Client: The target is a DUF3263 domain-containing protein from unclassified Nocardioides.

Target sequence: MDTQLAPGISDEQRAMLELEGTRFKFAGRKDTVIREMFGLSPAQFAQKINWLLDQPDALRWDPVLVNRLRRLRDARAAGRRGSTWPGRR

Starting nanobody, numbered sequentially along the chain: QVQLQESGGGLVQAGGSLRLSCAASGYTSGIKFIGWYRQAPGKEREFVAAIFKTGVTNYADSVKGRFTISRDNAKNTVYLQMNSLKPEDTAVYYCAAYSSDSPDGYYWGQGTQVTVSS

This is the structural model for those sequences.
């Protein structure tokens, strides 16, 4: 048995998940907060969140938050499959 | 609906320490996170540190390891312990609370001046 445990998610990763779980009325405000707090573009932040949501350590840390965010991600993915090309709008 | 009062600013020599306080009053149950921002003359306001309702914290790279944000829930007060201060830390420090009840999302304090001399 490997006696060395993998580290949990970092404080910064926890803060990213907390911010993702926070409702913003305006997308521009969220993007500004992301850049200020993490130094990330919205696309970089989205990539990190998507990866984090699949980590067992994230689920272990806050299963209610992570399960809610997973459901939102899955709903967005289902909507994108139903809207296959922007010109069809 | 939320009032924020900063205190603890002042003049300190480089290498010194200060502790800022941000006392929240009013309808505080809707606050999701409280942060510290700072603005030096002629510069844009920049993020310093934040603490979420859950106790999760985050720091700007420029202050990591020197500043510590903490919360006393009984007093509805957030603290910023600033150690190893540098002249470049000189700024007006603002407390800001993100709340779902605010039309803009944020409530801001009036600011407290921190001046770090060499």
């Amino acid at each position: 048995m490997d006696t060395q445990l993998a580290p949990g998610i970092s404080d910064e990763q926890r803060a990213m998940l907390e911010l993702e779980g926070t409702r913003f009325k305006f997308a521009g405000r969220k993007d500004t907060v992301i850049r200020e707090m993490f130094g990330l573009s919205p696309a970089q932040f989205a990539q990190k969140i998507n990866w984090l949501l699949d980590q067992p350590d994230a689920l272990r840390w806050d299963p209610v938050l992570v399960n809610r965010l997973r459901r939102l991600r899955d709903a967005r993915a289902a909507g994108r499959r139903g809207s296959t090309w922007p010109g069809r709008r | 609906q939320v009032q924020l009062q900063e205190s603890g600013g002042g003049l300190v020599q480089a290498g010194g320490s200060l502790r800022l306080s941000c006392a929240a009053s009013g309808y505080t149950s809707g606050i999701k996170f409280i942060g510290w921002y700072r603005q030096a003359p002629g510069k844009e306001r920049e993020f310093v540190a934040a603490i979420f309702k859950t106790g999760v914290t985050n720091y700007a790279d420029s202050v990591k390891g020197r500043f510590t944000i903490s919360r006393d829930n009984a007093k509805n007060t957030v603290y910023l312990q600033m150690n190893s201060l540098k002249p470049e830390d000189t700024a007006v420090y603002y407390c800001a609370a993100y709340s779902s009840d605010s039309p803009d999302g944020y409530y801001w304090g009036q600011g407290t001046q921190v001046t770090v001399s060499s």

Consultant: Every effect described rests on a structure prediction model's scoring of the interface, so structures and outcomes alike are computed, not measured.

Client: What does Y98D do in the binder's CDR3?

Consultant: Y98 lies against target T22 and F24 and hydrogen bonds to the backbone of R23. Replacing it leaves the score essentially unchanged, and the starting sequence remains the working design. Aspartate only grazes target F24 and R29, which suggests that the tyrosine's contacts are dispensable here.

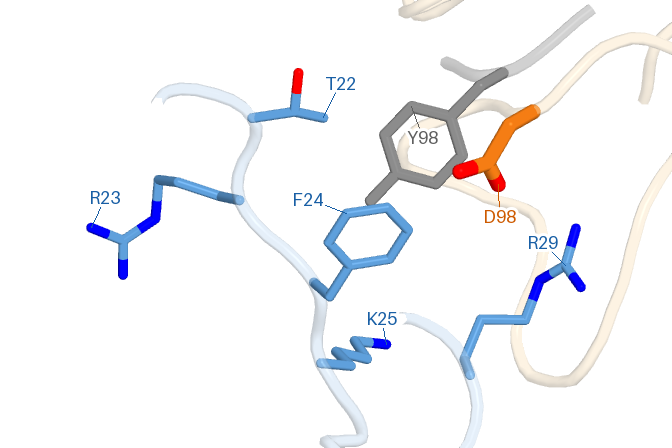
Y98D near target T22, R23, F24 and R29, with the old side chain gray, the new one orange and target residues blue. Only one of the repeated predictions is pictured each time, with dashes for its possible hydrogen bonds; some don't hold up in repeat predictions, and the text doesn't count them.

Client: What if Y98D comes with N58G in CDR2?

Consultant: N58 touches target A15 and hydrogen bonds to the backbone of M37. The pair is a predicted loss and is dropped. Glycine makes no lasting contact, although D98 now forms a salt bridge with target R29 and binder P103 meets target F26. Since Y98D alone is neutral, removing the side chain at 58 is the likelier cause.

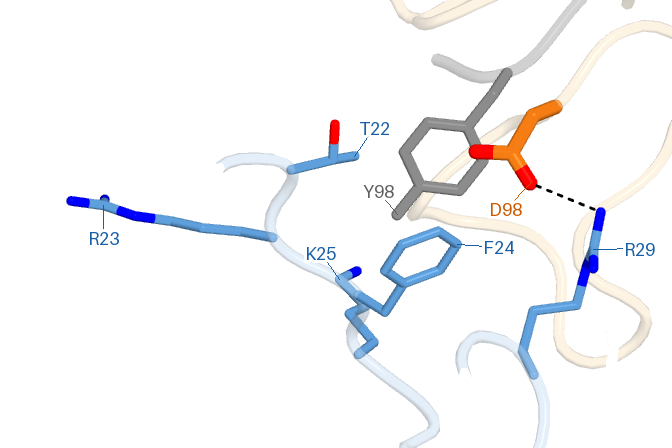
Y98D in the paired variant, with target T22, R23, F24 and R29.

Client: How about F33L in CDR1 with F52L in CDR2?

Consultant: Both rings contact target M37, and F52 also covers A15, E18 and L19. This variant is far inferior by the score. It has no reliable placement on the target, so new contacts cannot be read. Leucine may be too small to replace the flat rings on this largely nonpolar patch, but neither substitution can be singled out.

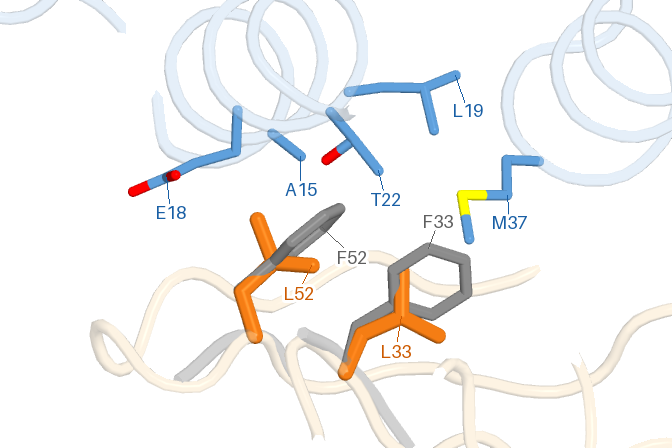
F33L and F52L laid onto the earlier pose, beside target A15, E18, L19 and M37.

Client: And T54Y in CDR2 with S102W in CDR3?

Consultant: T54 sits against target E18 and hydrogen bonds to it, while S102 just brushes target K25. The result is a large predicted loss. Y54 touches target D11 instead of E18, and W102 finds no consistent partner. Losing the small hydroxyl group's bond is a plausible cause, though added bulk at either position could contribute.

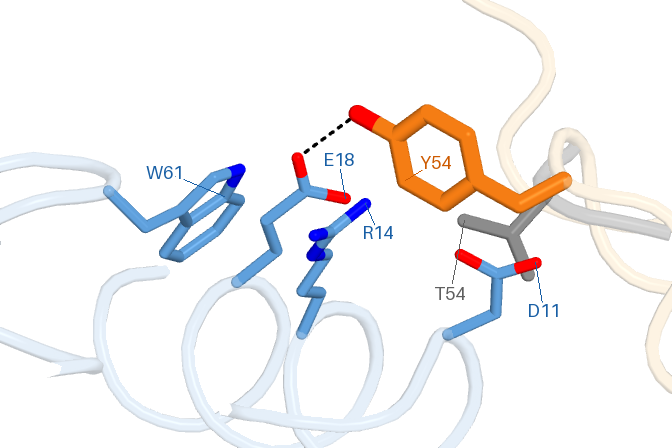
T54Y with the old binder laid onto the new pose, near target D11, R14, E18 and W61.

Client: What happens with F33Q and, in CDR2, Y59D?

Consultant: F33 rests on target M37, whereas Y59 has no regular contact with the target. Together the substitutions are expected to hurt greatly, and the modelled complex is too uncertain to interpret. Polar glutamine may suit the methionine poorly, or aspartate at 59 may disturb the nanobody itself.

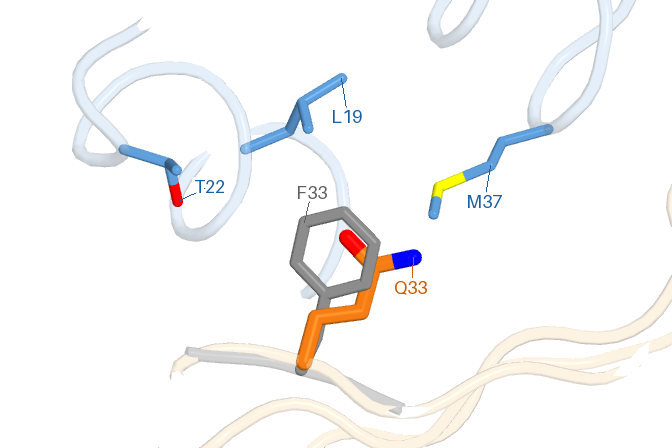
F33Q laid onto the earlier pose, with target L19, T22 and M37.

Client: What about N58L alone?

Consultant: It replaces the asparagine that touches target A15 and bonds to the M37 backbone. This is a large predicted gain, and the variant becomes the working design. Leucine gives up the hydrogen bond but nestles among target E12, A15, M37 and F38. Burying more nonpolar surface between these helical residues probably outweighs the lost bond.

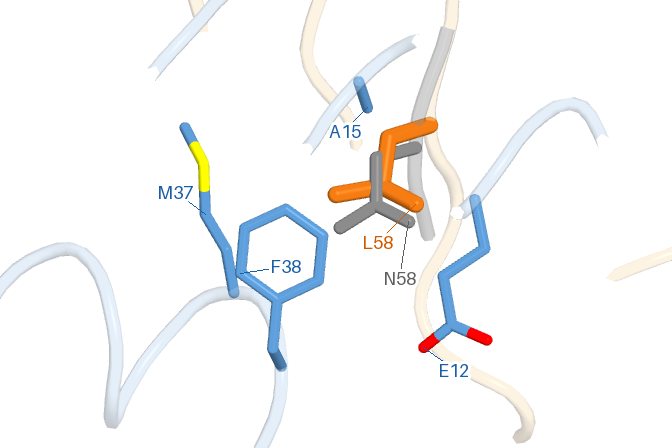
N58L among target E12, A15, M37 and F38.

Client: With L58 in place, what does F52V do?

Consultant: In this design F52 spans target A15, E18 and L19. Valine is far inferior by the score, and no dependable binding arrangement emerges. This single substitution shows that the position matters in the model, presumably because a short, branched side chain cannot cover the helix as the ring does.

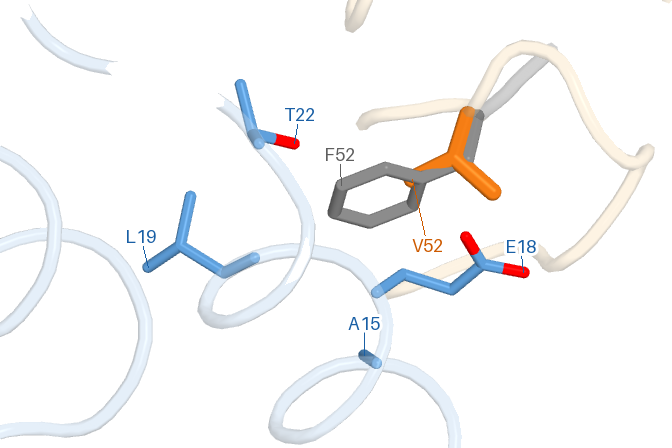
F52V laid onto the earlier pose, facing target A15, E18, L19 and T22.

Client: Suppose F52I is combined with Y98W?

Consultant: F52 has those same three partners, and Y98 still meets target T22, F24 and the R23 backbone. A large loss is predicted. I52 retains only target A15, binder V56 loses target E18 and W61, and framework F47 loses target E36. W98 reaches target L19, T22, F24 and V33, but that apparently cannot offset the thinner packing around CDR2.

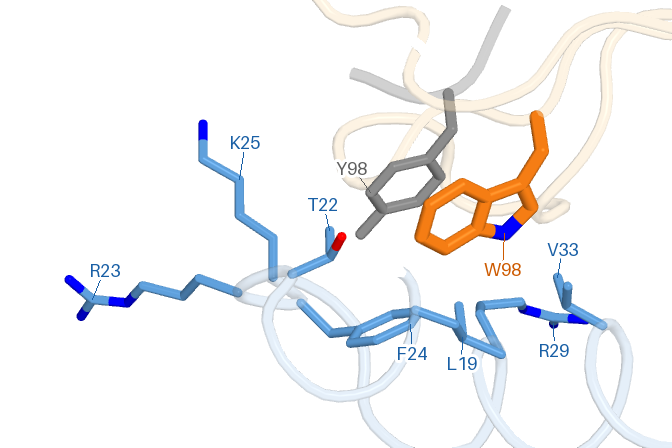
Y98W beside target L19, T22, F24 and V33.

Client: And F52I with S100R in CDR3?

Consultant: S100 only skims target R23 and K25, while F52 lies across target A15, E18 and L19. This pair is also expected to hurt badly. I52 keeps A15 and E18 but misses L19. R100 leans on target R23, binder F33 gains target V33, and framework Y37 hydrogen bonds to target E36. With the loss persisting despite these additions, suspicion falls on the shared F52I.

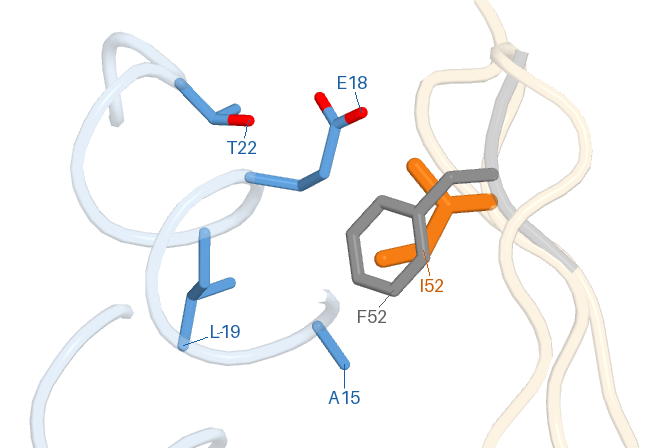
F52I in the variant carrying S100R, with target A15, E18, L19 and T22.

Client: What does F52I do by itself?

Consultant: Now only the ring over target A15, E18 and L19 is exchanged, and that suffices for a large predicted loss. Isoleucine holds just A15. Binder V56 shifts from target E18 and W61 toward D11, and L58 loses target E12, although Y37 gains its bond to target E36. Being hydrophobic is evidently not enough, and the ring's shape may help seat its neighbours. F52 stays.

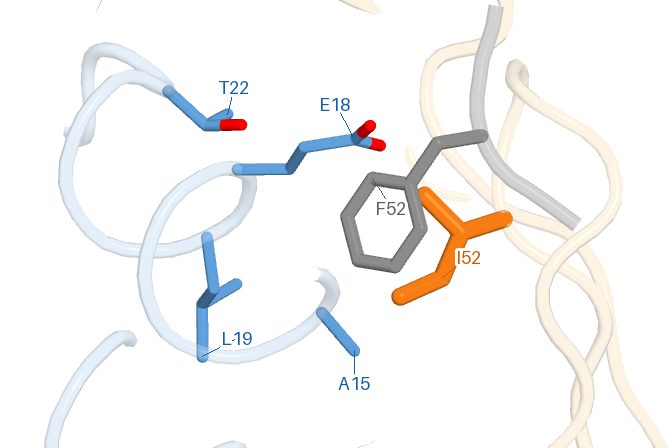
F52I alone, against target A15, E18, L19 and T22.

Client: How do D104H and Y106L fare in CDR3?

Consultant: D104 holds target R29 through a salt bridge and a backbone hydrogen bond, and Y106 contacts target V33. The variant is about level by the score and is not adopted. H104 only brushes target F26 and R29, and L106 has no persistent partner. The original contacts seem to add little, as can happen with salt bridges that compete with water.

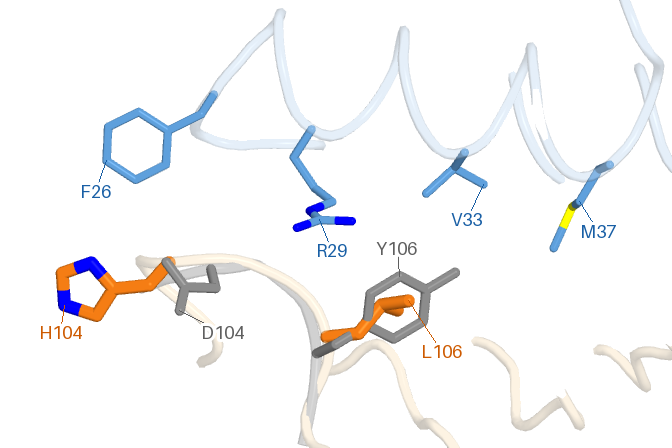
D104H and Y106L near target F26, R29, V33 and M37.

Client: What about introducing a charge with L58K?

Consultant: L58 sits among target E12, A15, M37 and F38. No real change is predicted, so leucine stays. Lysine lies against E12, A15 and F38, forms a salt bridge with E12 and bonds to the M37 backbone, while binder Y37 bonds to target E36. Its long carbon chain probably stands in for leucine, with the polar contacts roughly repaying the cost of shedding water.

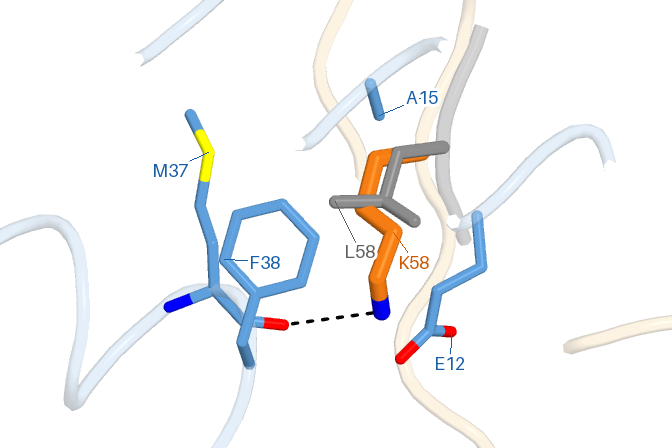
L58K among target E12, A15, M37 and F38.

Client: What comes of S100D with Y106V?

Consultant: S100 is in glancing contact with target R23 and K25, and Y106 rests on target V33. This variant is superior by the score, so both substitutions join L58 in the working design. D100 lies against target K25 and hydrogen bonds to its backbone, while V106 meets target R29.

Other binder residues adjust. K32 bonds to the target's R23 backbone, F33 gains target V33, and Y37 bonds to target E36, while Y98 leaves target T22, R23 and F24. Aspartate may anchor the target loop while the smaller valine makes room for repacking, but their contributions cannot be separated.

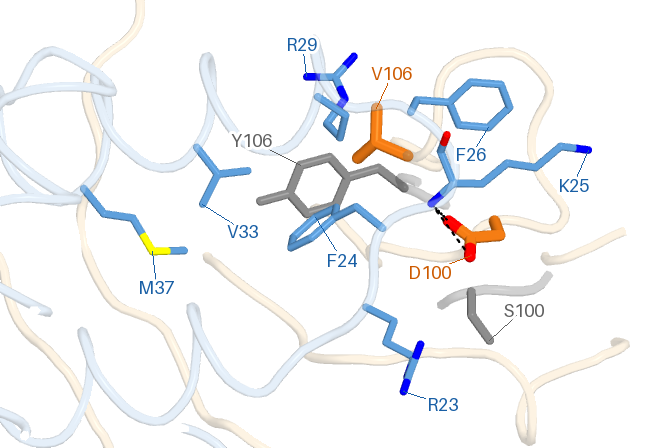
S100D and Y106V with target R23, K25, R29 and V33.

Client: From there, what do F52M and D104W do?

Consultant: F52 still covers target A15, E18 and L19, and D104 pairs with target R29. The predicted loss is large. M52 touches only E18, and W104 keeps the backbone bond without the salt bridge. Binder K53 and T54 gain backbone bonds to target E18, but K32 loses its bond to target R23, and F33 loses target T22 and F24. Because an earlier variant tolerates histidine at 104, the missing ring is the likelier cause, though methionine is not tested alone.

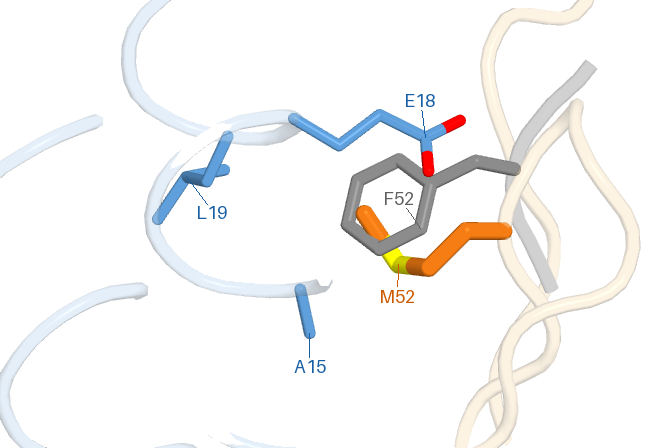
F52M beside target A15, E18 and L19.

Client: And F52Y with V56M, both in CDR2?

Consultant: V56 contacts target R14, A15, E18 and W61, overlapping the patch under F52. The combination is expected to hurt severely, and it yields no trustworthy pose. An added hydroxyl or a longer neighbour could crowd this stretch of helix, so the variant does not settle whether tyrosine alone would fit.

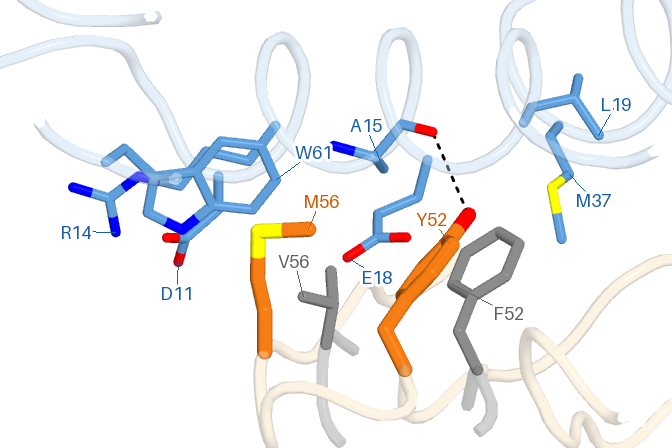
F52Y and V56M laid onto the earlier pose, near target R14, A15, E18, L19 and W61.

Client: What does Y98W do on its own?

Consultant: In the current working design, Y98 lies against target R29 and V33. Tryptophan is inferior by the score and is not kept. It retains only V33, while binder F33 loses target T22 and V106 loses target R29. Aspartate is tolerated here in the starting design, so the problem may be excess bulk more than a need for tyrosine.

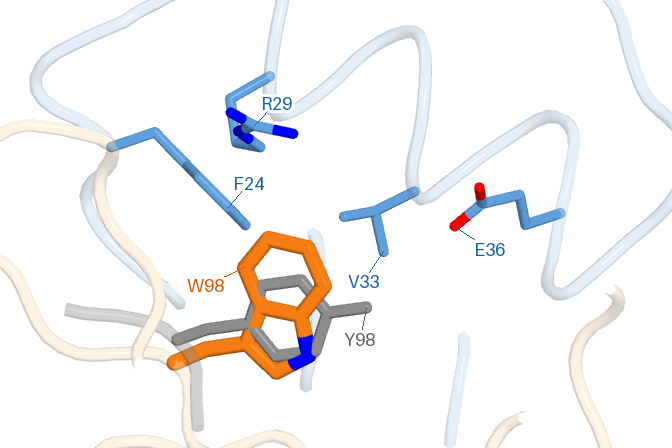
Y98W with target F24, R29, V33 and E36.

Client: How about S102L?

Consultant: S102 now makes only faint contact with target F26. The substitution brings a predicted loss, so serine stays. Leucine scarcely reaches target K25, and the bonds from binder K32 and D100 to the backbones of target R23 and K25 disappear. The effect looks indirect, perhaps through a change in the shape of CDR3.

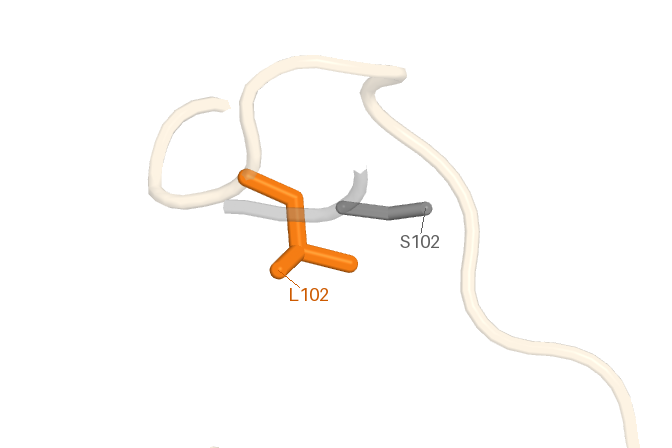
S102L, with no target residue near enough to be drawn.

Client: Which design comes out best overall?

Consultant: The one carrying N58L, S100D and Y106V. It is far superior to the start by the score, and its interface is predicted with confidence.

Final sequence: QVQLQESGGGLVQAGGSLRLSCAASGYTSGIKFIGWYRQAPGKEREFVAAIFKTGVTLYADSVKGRFTISRDNAKNTVYLQMNSLKPEDTAVYYCAAYSDDSPDGVYWGQGTQVTVSS

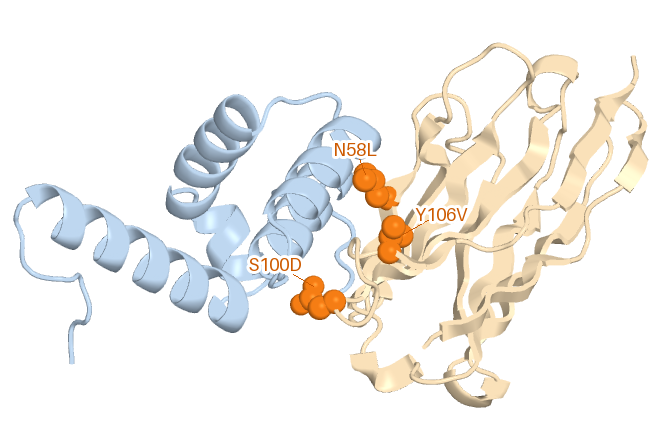
The final complex, with the target pale blue, the binder pale orange and side chains that differ from the start as orange spheres.

Client: So what does this target want from a binder?

Consultant: The predictions favor close CDR2 packing on the target's helices. Keep phenylalanine at binder position 52, over target A15, E18 and L19, since every variant replacing it is a large predicted loss. At 58, they favor enough hydrocarbon to reach target E12 and F38, which leucine or lysine supplies. Binder F33, T54 and V56 also look worth keeping, though the evidence comes only from paired substitutions.

In CDR3, the predictions favor D100 together with V106, with D100 and CDR1's K32 bonding to the backbone of the target loop. The salt bridge from binder 104 appears less important. Avoid tryptophan at 98, bulky hydrophobic residues at 102 and probably glycine at 58, and do not expect extra contacts elsewhere to make up for losing the ring at 52.